# Fitting a nanobody to the helical face of a colicin D immunity domain

The site posed a mixed chemical problem: a binder had to cover nonpolar side chains on neighbouring helices while accommodating the acidic residues and the arginine around them. The target was a colicin D immunity protein domain-containing protein from the Rhizobium/Agrobacterium group, possibly represented here by a single domain.

Target sequence: MKKIDDLIASVQSIHGRYAAGRMERETVREWVLGLGGYPSPFAEALAIAMDWFRGKHDLDAEDLKTRDLAVLKAIAEAAET

Starting nanobody (VHH, 126 residues): QVQLVESGGGLVQAGDSLRLSCAASGRTAEIWTMAWFRQAPGKEREFVAAISWYNDNTYYADSVRGRFTISKDNAKNTVNLRMNSLKSEDTAIYYCAAGGGVRPLYLVTEGTVDYWGQGTQVTVSS

Computed backbone of the complex, before any changes:
């Protein structure tokens, strides 16, 4: 519970700062790729986010950011399936 | 808003193949999942197949696995369903569906769909 609450709080903070233009994408990417050790349903949301951030995407910056924010939001909301 | 338009339905004989297509238009940038559902007369609408918009992952209902293939063309914002070895029990209205929620494909349900197409009739005669 405490570990999960910390994850949710952290991803919400990163989401907010990234959305506001106060965090570089590479910092967000490095943070996501450093995560691990979470149970379902968070493990599944993280796997999707990690696959997304590992991938190369031919999108303009606005679309890329929109999708980045969507995968972050999904981690925070994983238990609400 | 997102609009979904299905095409390719029709009357075929058991054992035939048929290809459905779905064109997405409007604000498609937030679509993460495209799917097909179907509804036979007197039955609830059921999941058929889903595809992830950001990679090539797919997921199929057990009743169609091995016979149906979902595919996409991101450049044209289209999703296709190739249906082989059709059976009378495949007779249904087939609906294109789209969702913006990021989730594993096995969790795609009617309740996770944000946009529906109007449906296209597939009728398989024996």
């Amino acid at each position: 519970m405490k570990k999960i609450d910390d994850l949710i709080a952290s991803v919400q903070s990163i989401h907010g700062r990234y959305a506001a233009g106060r965090m570089e994408r590479e910092t967000v990417r490095e943070w996501v790729l450093g995560l691990g050790g979470y149970p379902s349903p968070f493990a599944e949301a993280l796997a999707i986010a990690m696959d997304w951030f590992r991938g190369k995407h031919d999108l303009d910056a606005e679309d890329l950011k929109t999708r980045d924010l969507a995968v972050l939001k999904a981690i925070a909301e994983a238990a609400e399936t | 808003q997102v609009q979904l338009v299905e095409s390719g339905g029709g009357l075929v004989q058991a054992g035939d193949s048929l290809r459905l297509s779905c064109a997405a238009s409007g604000r498609t940038a937030e679509i993460w999942t495209m799917a097909w559902f179907r509804q036979a007369p007197g039955k609830e609408r059921e999941f058929v197949a889903a595809i992830s918009w950001y990679n090539d992952n797919t997921y199929y209902a057990d009743s169609v696995r091995g016979r149906f293939t979902i595919s996409k063309d991101n450049a044209k914002n289209t999703v296709n369903l190739r249906m082989n070895s059709l059976k009378s029990e495949d007779t249904a209205i087939y609906y294109c569906a789209a969702g913006g929620g990021v989730r594993p494909l096995y969790l795609v349900t009617e309740g996770t769909v944000d946009y529906w197409g109007q449906g296209t009739q597939v009728t398989v005669s024996s």

Numbering is sequential along each chain and follows no antibody scheme. All structures and outcomes came from computational prediction, and none was measured.

In the starting model, the binder's CDR1 hydrogen-bonded to target R67 through the backbones of A29 and I31, while W32 lay against target W52, R67 and V71. In CDR2, Y54 covered target I48 and W52, and N55 hydrogen-bonded to target D51. In CDR3, V102 sat among target I48, A70, V71 and A74, and P104 met target E44 and I48.

All substitutions were in the binder. Each design was built on and compared with the best so far, called the reference.

## 1. E30L

E30 in CDR1 only grazed target R67. Predicted binding improved after E30L, and this design became the reference. The L30 backbone hydrogen-bonded to R67, although Y54 lost contact with target I48 and P104 with target E44. Leucine may have helped by influencing how the loop sat.

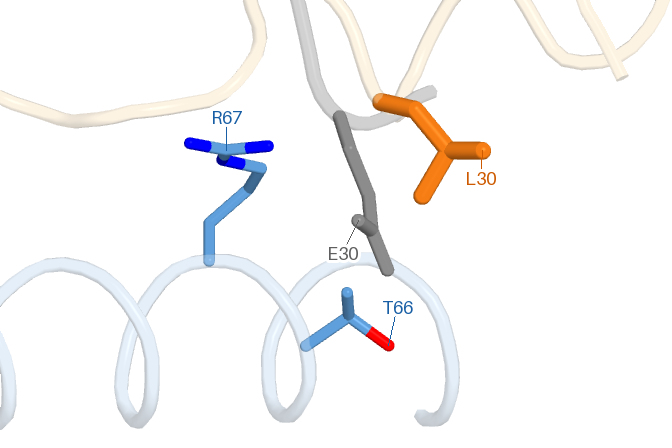
E30L with target T66 and R67, showing the old side chain in gray, the new one in orange and target residues in blue. The close-ups each come from a single predicted structure, whose polar contacts are dashed; the text counts only contacts that most of the models share.

## 2. P104S

P104 in CDR3 rested on target I48. Modelled engagement waned with P104S, which was dropped. Serine found no lasting contact, and binder Y106 took up packing against I48. The nonpolar proline ring probably suited isoleucine better than a hydroxyl did.

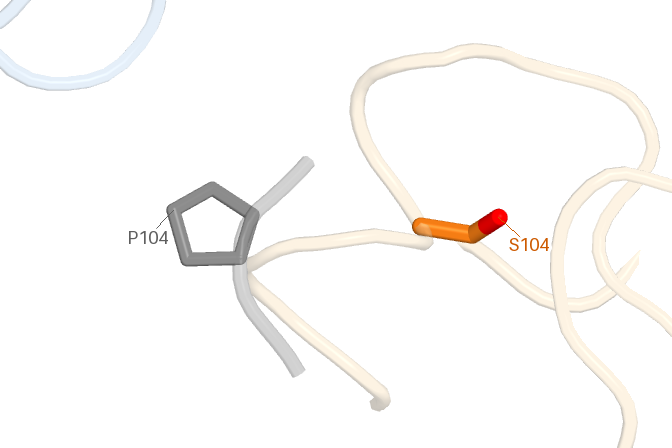
P104S, with the old binder laid onto the new pose and no target residue near enough to draw.

## 3. L30E, G101T

The L30 backbone bonded to target R67, while G101 in CDR3 had no persistent contact. The variant's predicted affinity fell far below that of the reference, which was kept. The complex could not be placed reliably. L30E undid the earlier gain, but the share due to G101T was unknown.

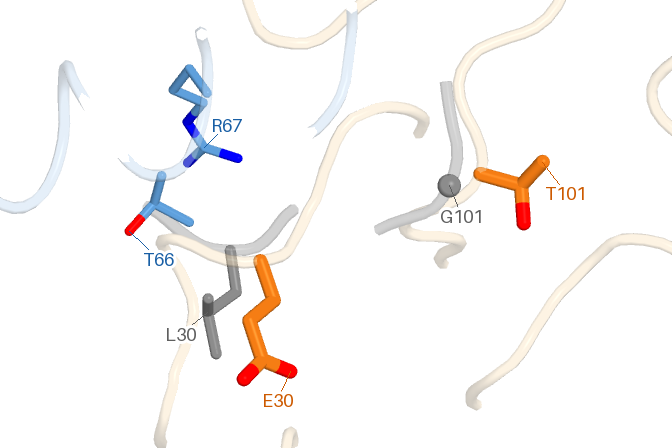
L30E and G101T with target T66 and R67.

## 4. A29L, V102L

A29 lay against target D63, and V102 against target A70, V71 and A74. Computed binding was greatly diminished by the pair, and neither was retained. No trustworthy arrangement emerged. Leucine may have been too long for valine's niche, though A29L could also have been responsible.

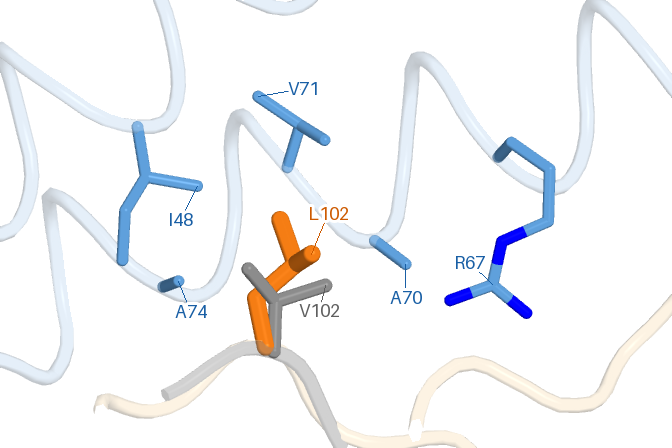
V102L, laid onto the earlier design's pose, with target I48, R67, A70, V71 and A74.

## 5. G100A, L107R

In CDR3, the G100 backbone hydrogen-bonded to target R67, and L107 leaned on target T81. Predicted binding improved, and both substitutions entered the reference. A100 and R107 kept the same contacts, leaving the gain unexplained. Alanine may have stiffened the loop, or arginine may have complemented the acidic surface.

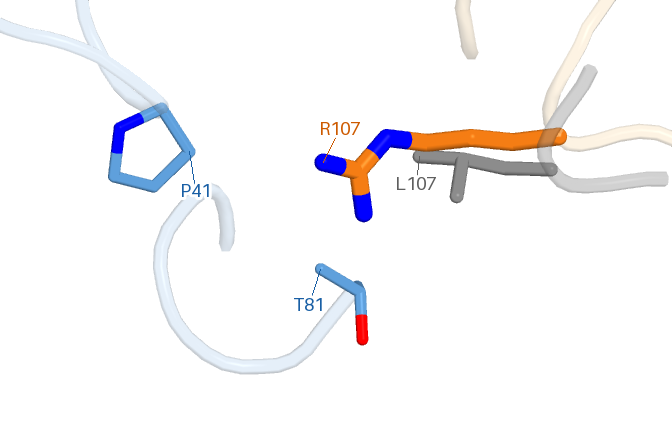
L107R with target P41 and T81.

## 6. R103L

R103 in CDR3 brushed target I48. Modelled engagement weakened with R103L, so arginine stayed. Leucine touched I48 just as lightly, and binder N55 lost its hydrogen bond to target D51. The added hydrophobicity apparently bought no useful packing.

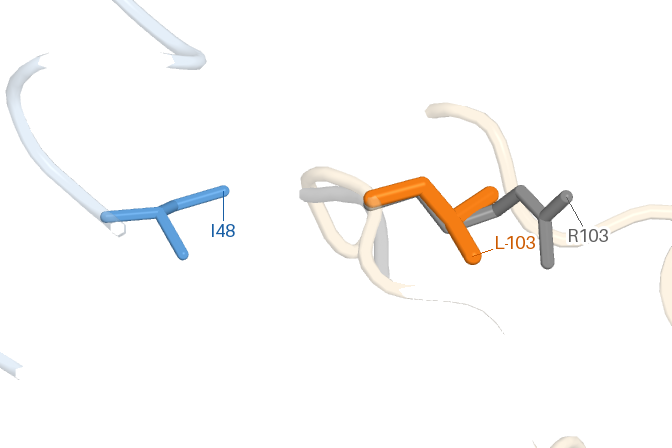
R103L with target I48.

## 7. L30V, V102L, P104G

L30 bonded to target R67, V102 covered target A70, V71 and A74, and P104 met target I48. Expected affinity dropped sharply relative to the reference, and the variant was discarded. Its geometry was too uncertain to interpret. V102L had again accompanied a large loss, but all three substitutions altered contacting residues.

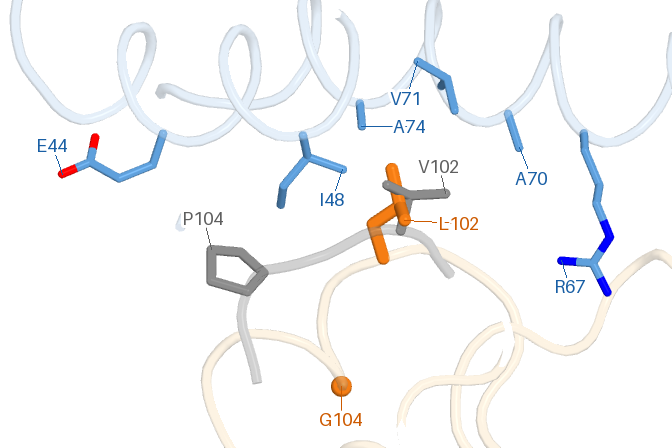
V102L and P104G with target E44, I48, R67, A70, V71 and A74.

## 8. L30R, Y106R, R107L

L30 bonded to target R67, Y106 in CDR3 skimmed target E44, and R107 rested on target T81. The combination reduced predicted binding and was set aside. R106 formed a salt bridge with E44, which P104 also contacted, but R30 and L107 hardly reached their partners. Those losses plausibly outweighed the new charge pair.

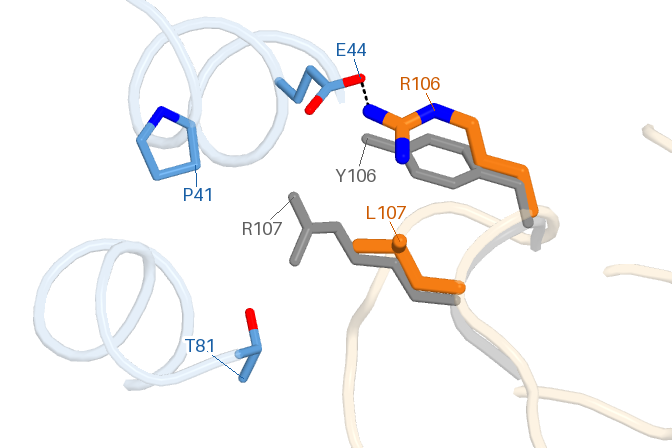
R107L and Y106R with target P41, E44 and T81.

## 9. Y54L, V102W, Y106H

Y54 lay on target W52, V102 covered target A70, V71 and A74, and Y106 grazed target E44. Computed binding deteriorated severely, leaving the reference unchanged. The binder had no dependable placement. Tryptophan was probably too bulky at 102, although its effect was not isolated.

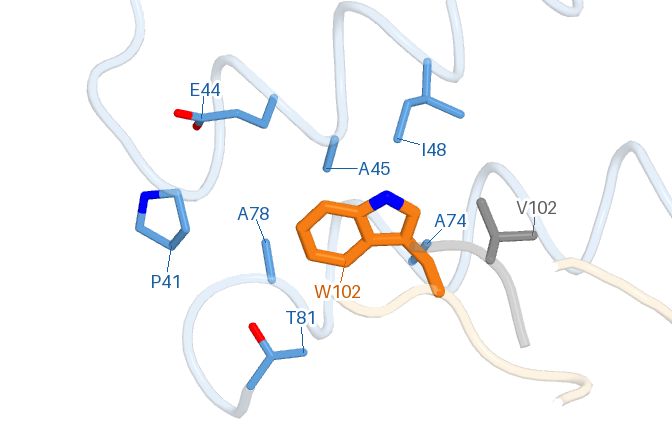
V102W with target P41, E44, A45, I48, A74, A78 and T81.

## 10. D56G, A100K, P104G

D56 in CDR2 had no lasting contact, the A100 backbone bonded to target R67, and P104 touched target I48. Modelled engagement waned greatly, and the design was dropped. The binder shifted, with none of the new residues holding the target. Hydrogen bonding to R67 passed from binder L30 to I31, and that to target D51 from N55 to Y54. Losing the CDR3 contacts probably unseated the loop.

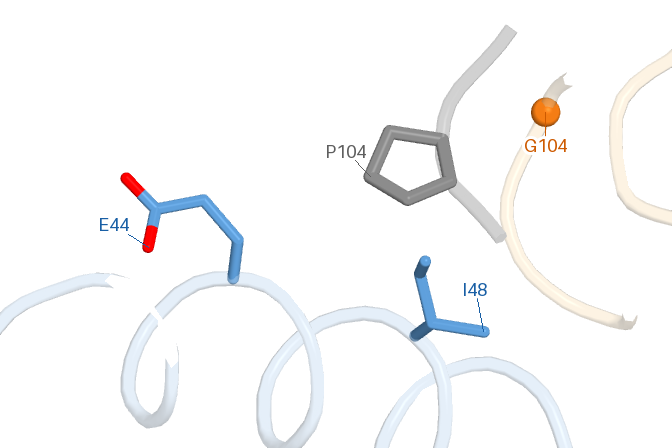
P104G with target E44 and I48.

## 11. A29R

A29 in CDR1 sat against target D63. With A29R, predicted affinity was far lower than in the reference, so alanine remained. Arginine made salt bridges with target E62 and D63 and a backbone hydrogen bond to target R67, but binder A100 lost its own bond to R67. The CDR1 gains may have come at the expense of CDR3 anchoring.

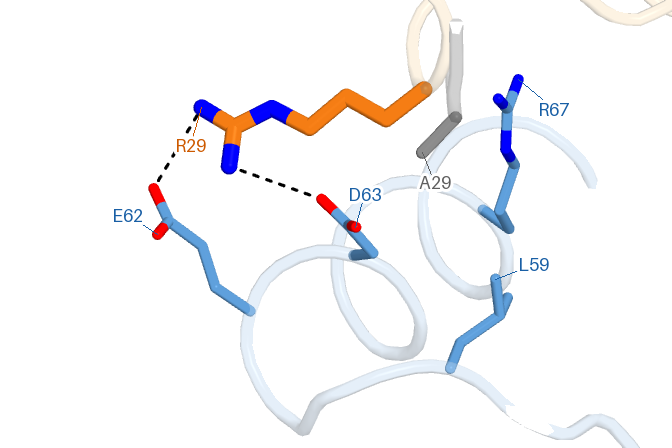
A29R with target L59, E62, D63 and R67.

## 12. N57D, G101K

Neither N57 in CDR2 nor G101 in CDR3 touched the target consistently. The pair strongly diminished computed binding and was not kept. The new residues also lacked stable contacts. Binder I31 replaced L30 at target R67, V102 replaced W32 at target I48, and N55 released target D51, suggesting an indirect effect on loop positioning.

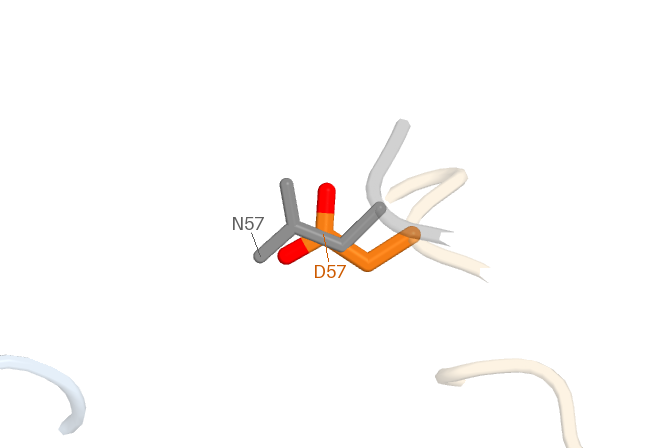
N57D, with no target residue near enough to draw.

## 13. R103L, Y106R

R103 lightly touched target I48, as Y106 did target E44. Predicted binding deteriorated, and the reference stood. L103 remained marginal, while R106 and R107 formed salt bridges with E44 and P104 packed against it. These gains apparently did not offset R103L, which had been unfavorable alone.

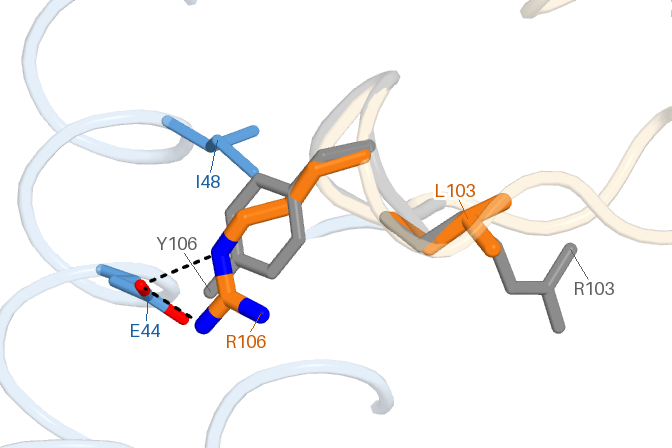
Y106R and R103L with target E44 and I48.

## 14. A29P, Y54K, Y106H

A29 met target D63, Y54 lay on target W52, and Y106 brushed target E44. Modelled engagement fell steeply, and nothing was carried forward. No reliable complex was obtained. Proline may have distorted CDR1, or lysine may have replaced the aromatic packing poorly.

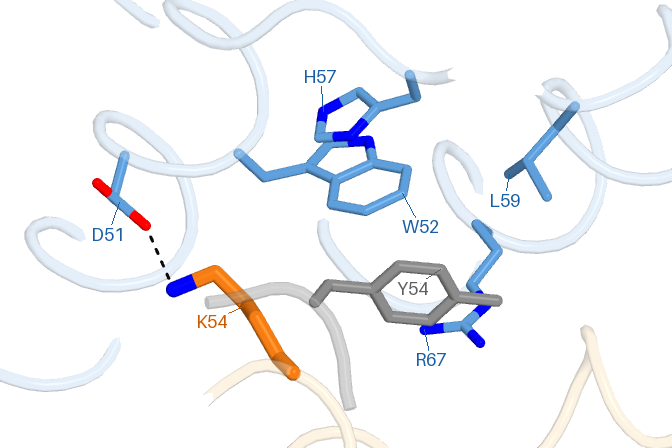
Y54K with target D51, W52, H57, L59 and R67.

## 15. G101K

G101 had no persistent contact but lay between the contacting binder residues A100 and V102. Expected affinity decreased greatly relative to the reference, and glycine was retained. Lysine gained no steady partner. Binder I31 bonded to target R67 and R107 to the target E80 backbone, but A100 released R67 and N55 released target D51. The loop probably depended on glycine's small size or backbone freedom.

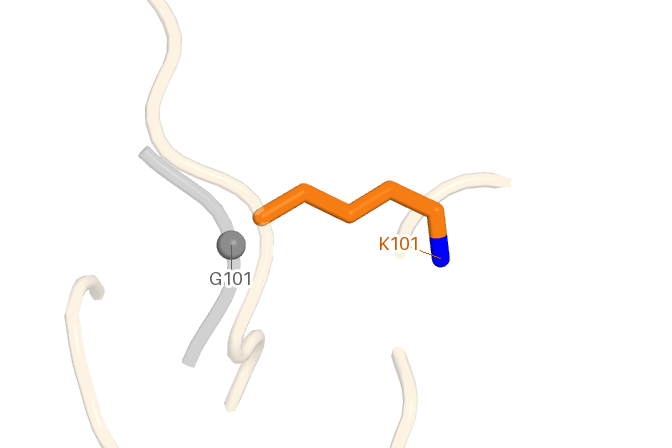
G101K, with no target residue within drawing range.

## 16. A29S, V102I, Y106R

A29 touched target D63, V102 covered target A70, V71 and A74, and Y106 skimmed target E44. Predicted binding was much reduced by this set, which was discarded. The binding orientation remained uncertain. Even isoleucine may have crowded position 102, but the accompanying substitutions prevented a firm assignment.

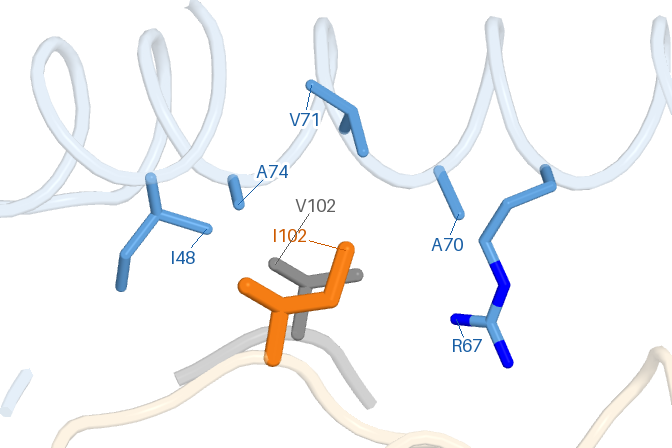
V102I with target I48, R67, A70, V71 and A74.

## 17. N55G, G101K

N55 hydrogen-bonded to target D51, whereas G101 had no regular partner. Computed binding deteriorated sharply, and the reference was kept. No credible docking geometry resulted. G101K had caused a large predicted loss alone and could have accounted for this one.

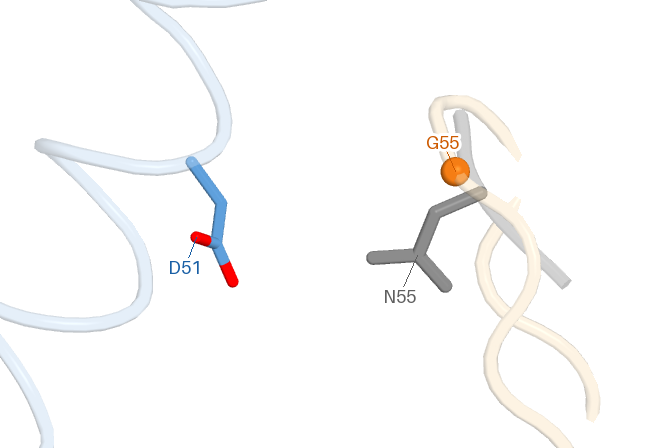
N55G with target D51.

## 18. N55G, G99Q, Y106R

N55 bonded to target D51, G99 in CDR3 had no lasting contact, and Y106 grazed target E44. Modelled engagement intensified, and the variant became the reference. R106 formed a salt bridge with E44, which P104 also contacted. G55 and Q99 made no stable contacts, and binder W32 lost its packing against target I48 and R67. The charge pair plausibly helped, but it had also appeared in poorer designs, so no single substitution could be credited.

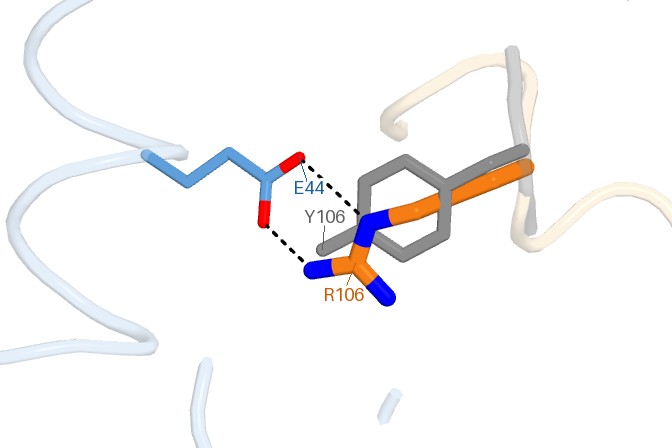
Y106R with target E44.

## The resulting nanobody

Design 18 was the best overall, carrying E30L, N55G, G99Q, G100A, Y106R and L107R. Its predicted binding was far better than that of the starting nanobody, with moderate confidence in the interface.

Final sequence: QVQLVESGGGLVQAGDSLRLSCAASGRTALIWTMAWFRQAPGKEREFVAAISWYGDNTYYADSVRGRFTISKDNAKNTVNLRMNSLKSEDTAIYYCAAQAGVRPLRRVTEGTVDYWGQGTQVTVSS

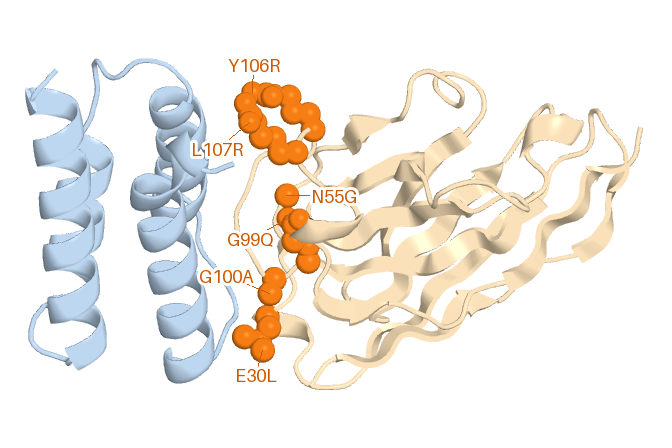
The whole final complex, with the target in pale blue, the binder in pale orange and side chains that differ from the start as orange spheres.

## What the predictions favored

The predictions favored a closely fitted nonpolar centre. The binder's aromatic W32 covered target W52 and V71, and Y54 covered target W52, L59 and R67. Compact V102 fitted target A70, V71 and A74, while the P104 ring met target E44 and I48. Target R67 was held by backbone hydrogen bonds, with leucine at binder position 30 and alanine at 100.

At the rim, the preferred design used arginines: R27 paired with target D63, R106 paired with target E44, and R107 packed against target T81 and hydrogen-bonded to its backbone. Added salt bridges did not guarantee better predicted binding, and the N55 bond to target D51 was dispensable in the final combination.

Single substitutions argued against arginine at binder position 29, lysine at 101, leucine at 103 and serine at 104. Every design that replaced G101 or enlarged V102 fared far worse, although V102 was never changed alone. The models therefore favored keeping the 100–102 stretch small and placing complementary charge where it preserved the backbone bonds to target R67.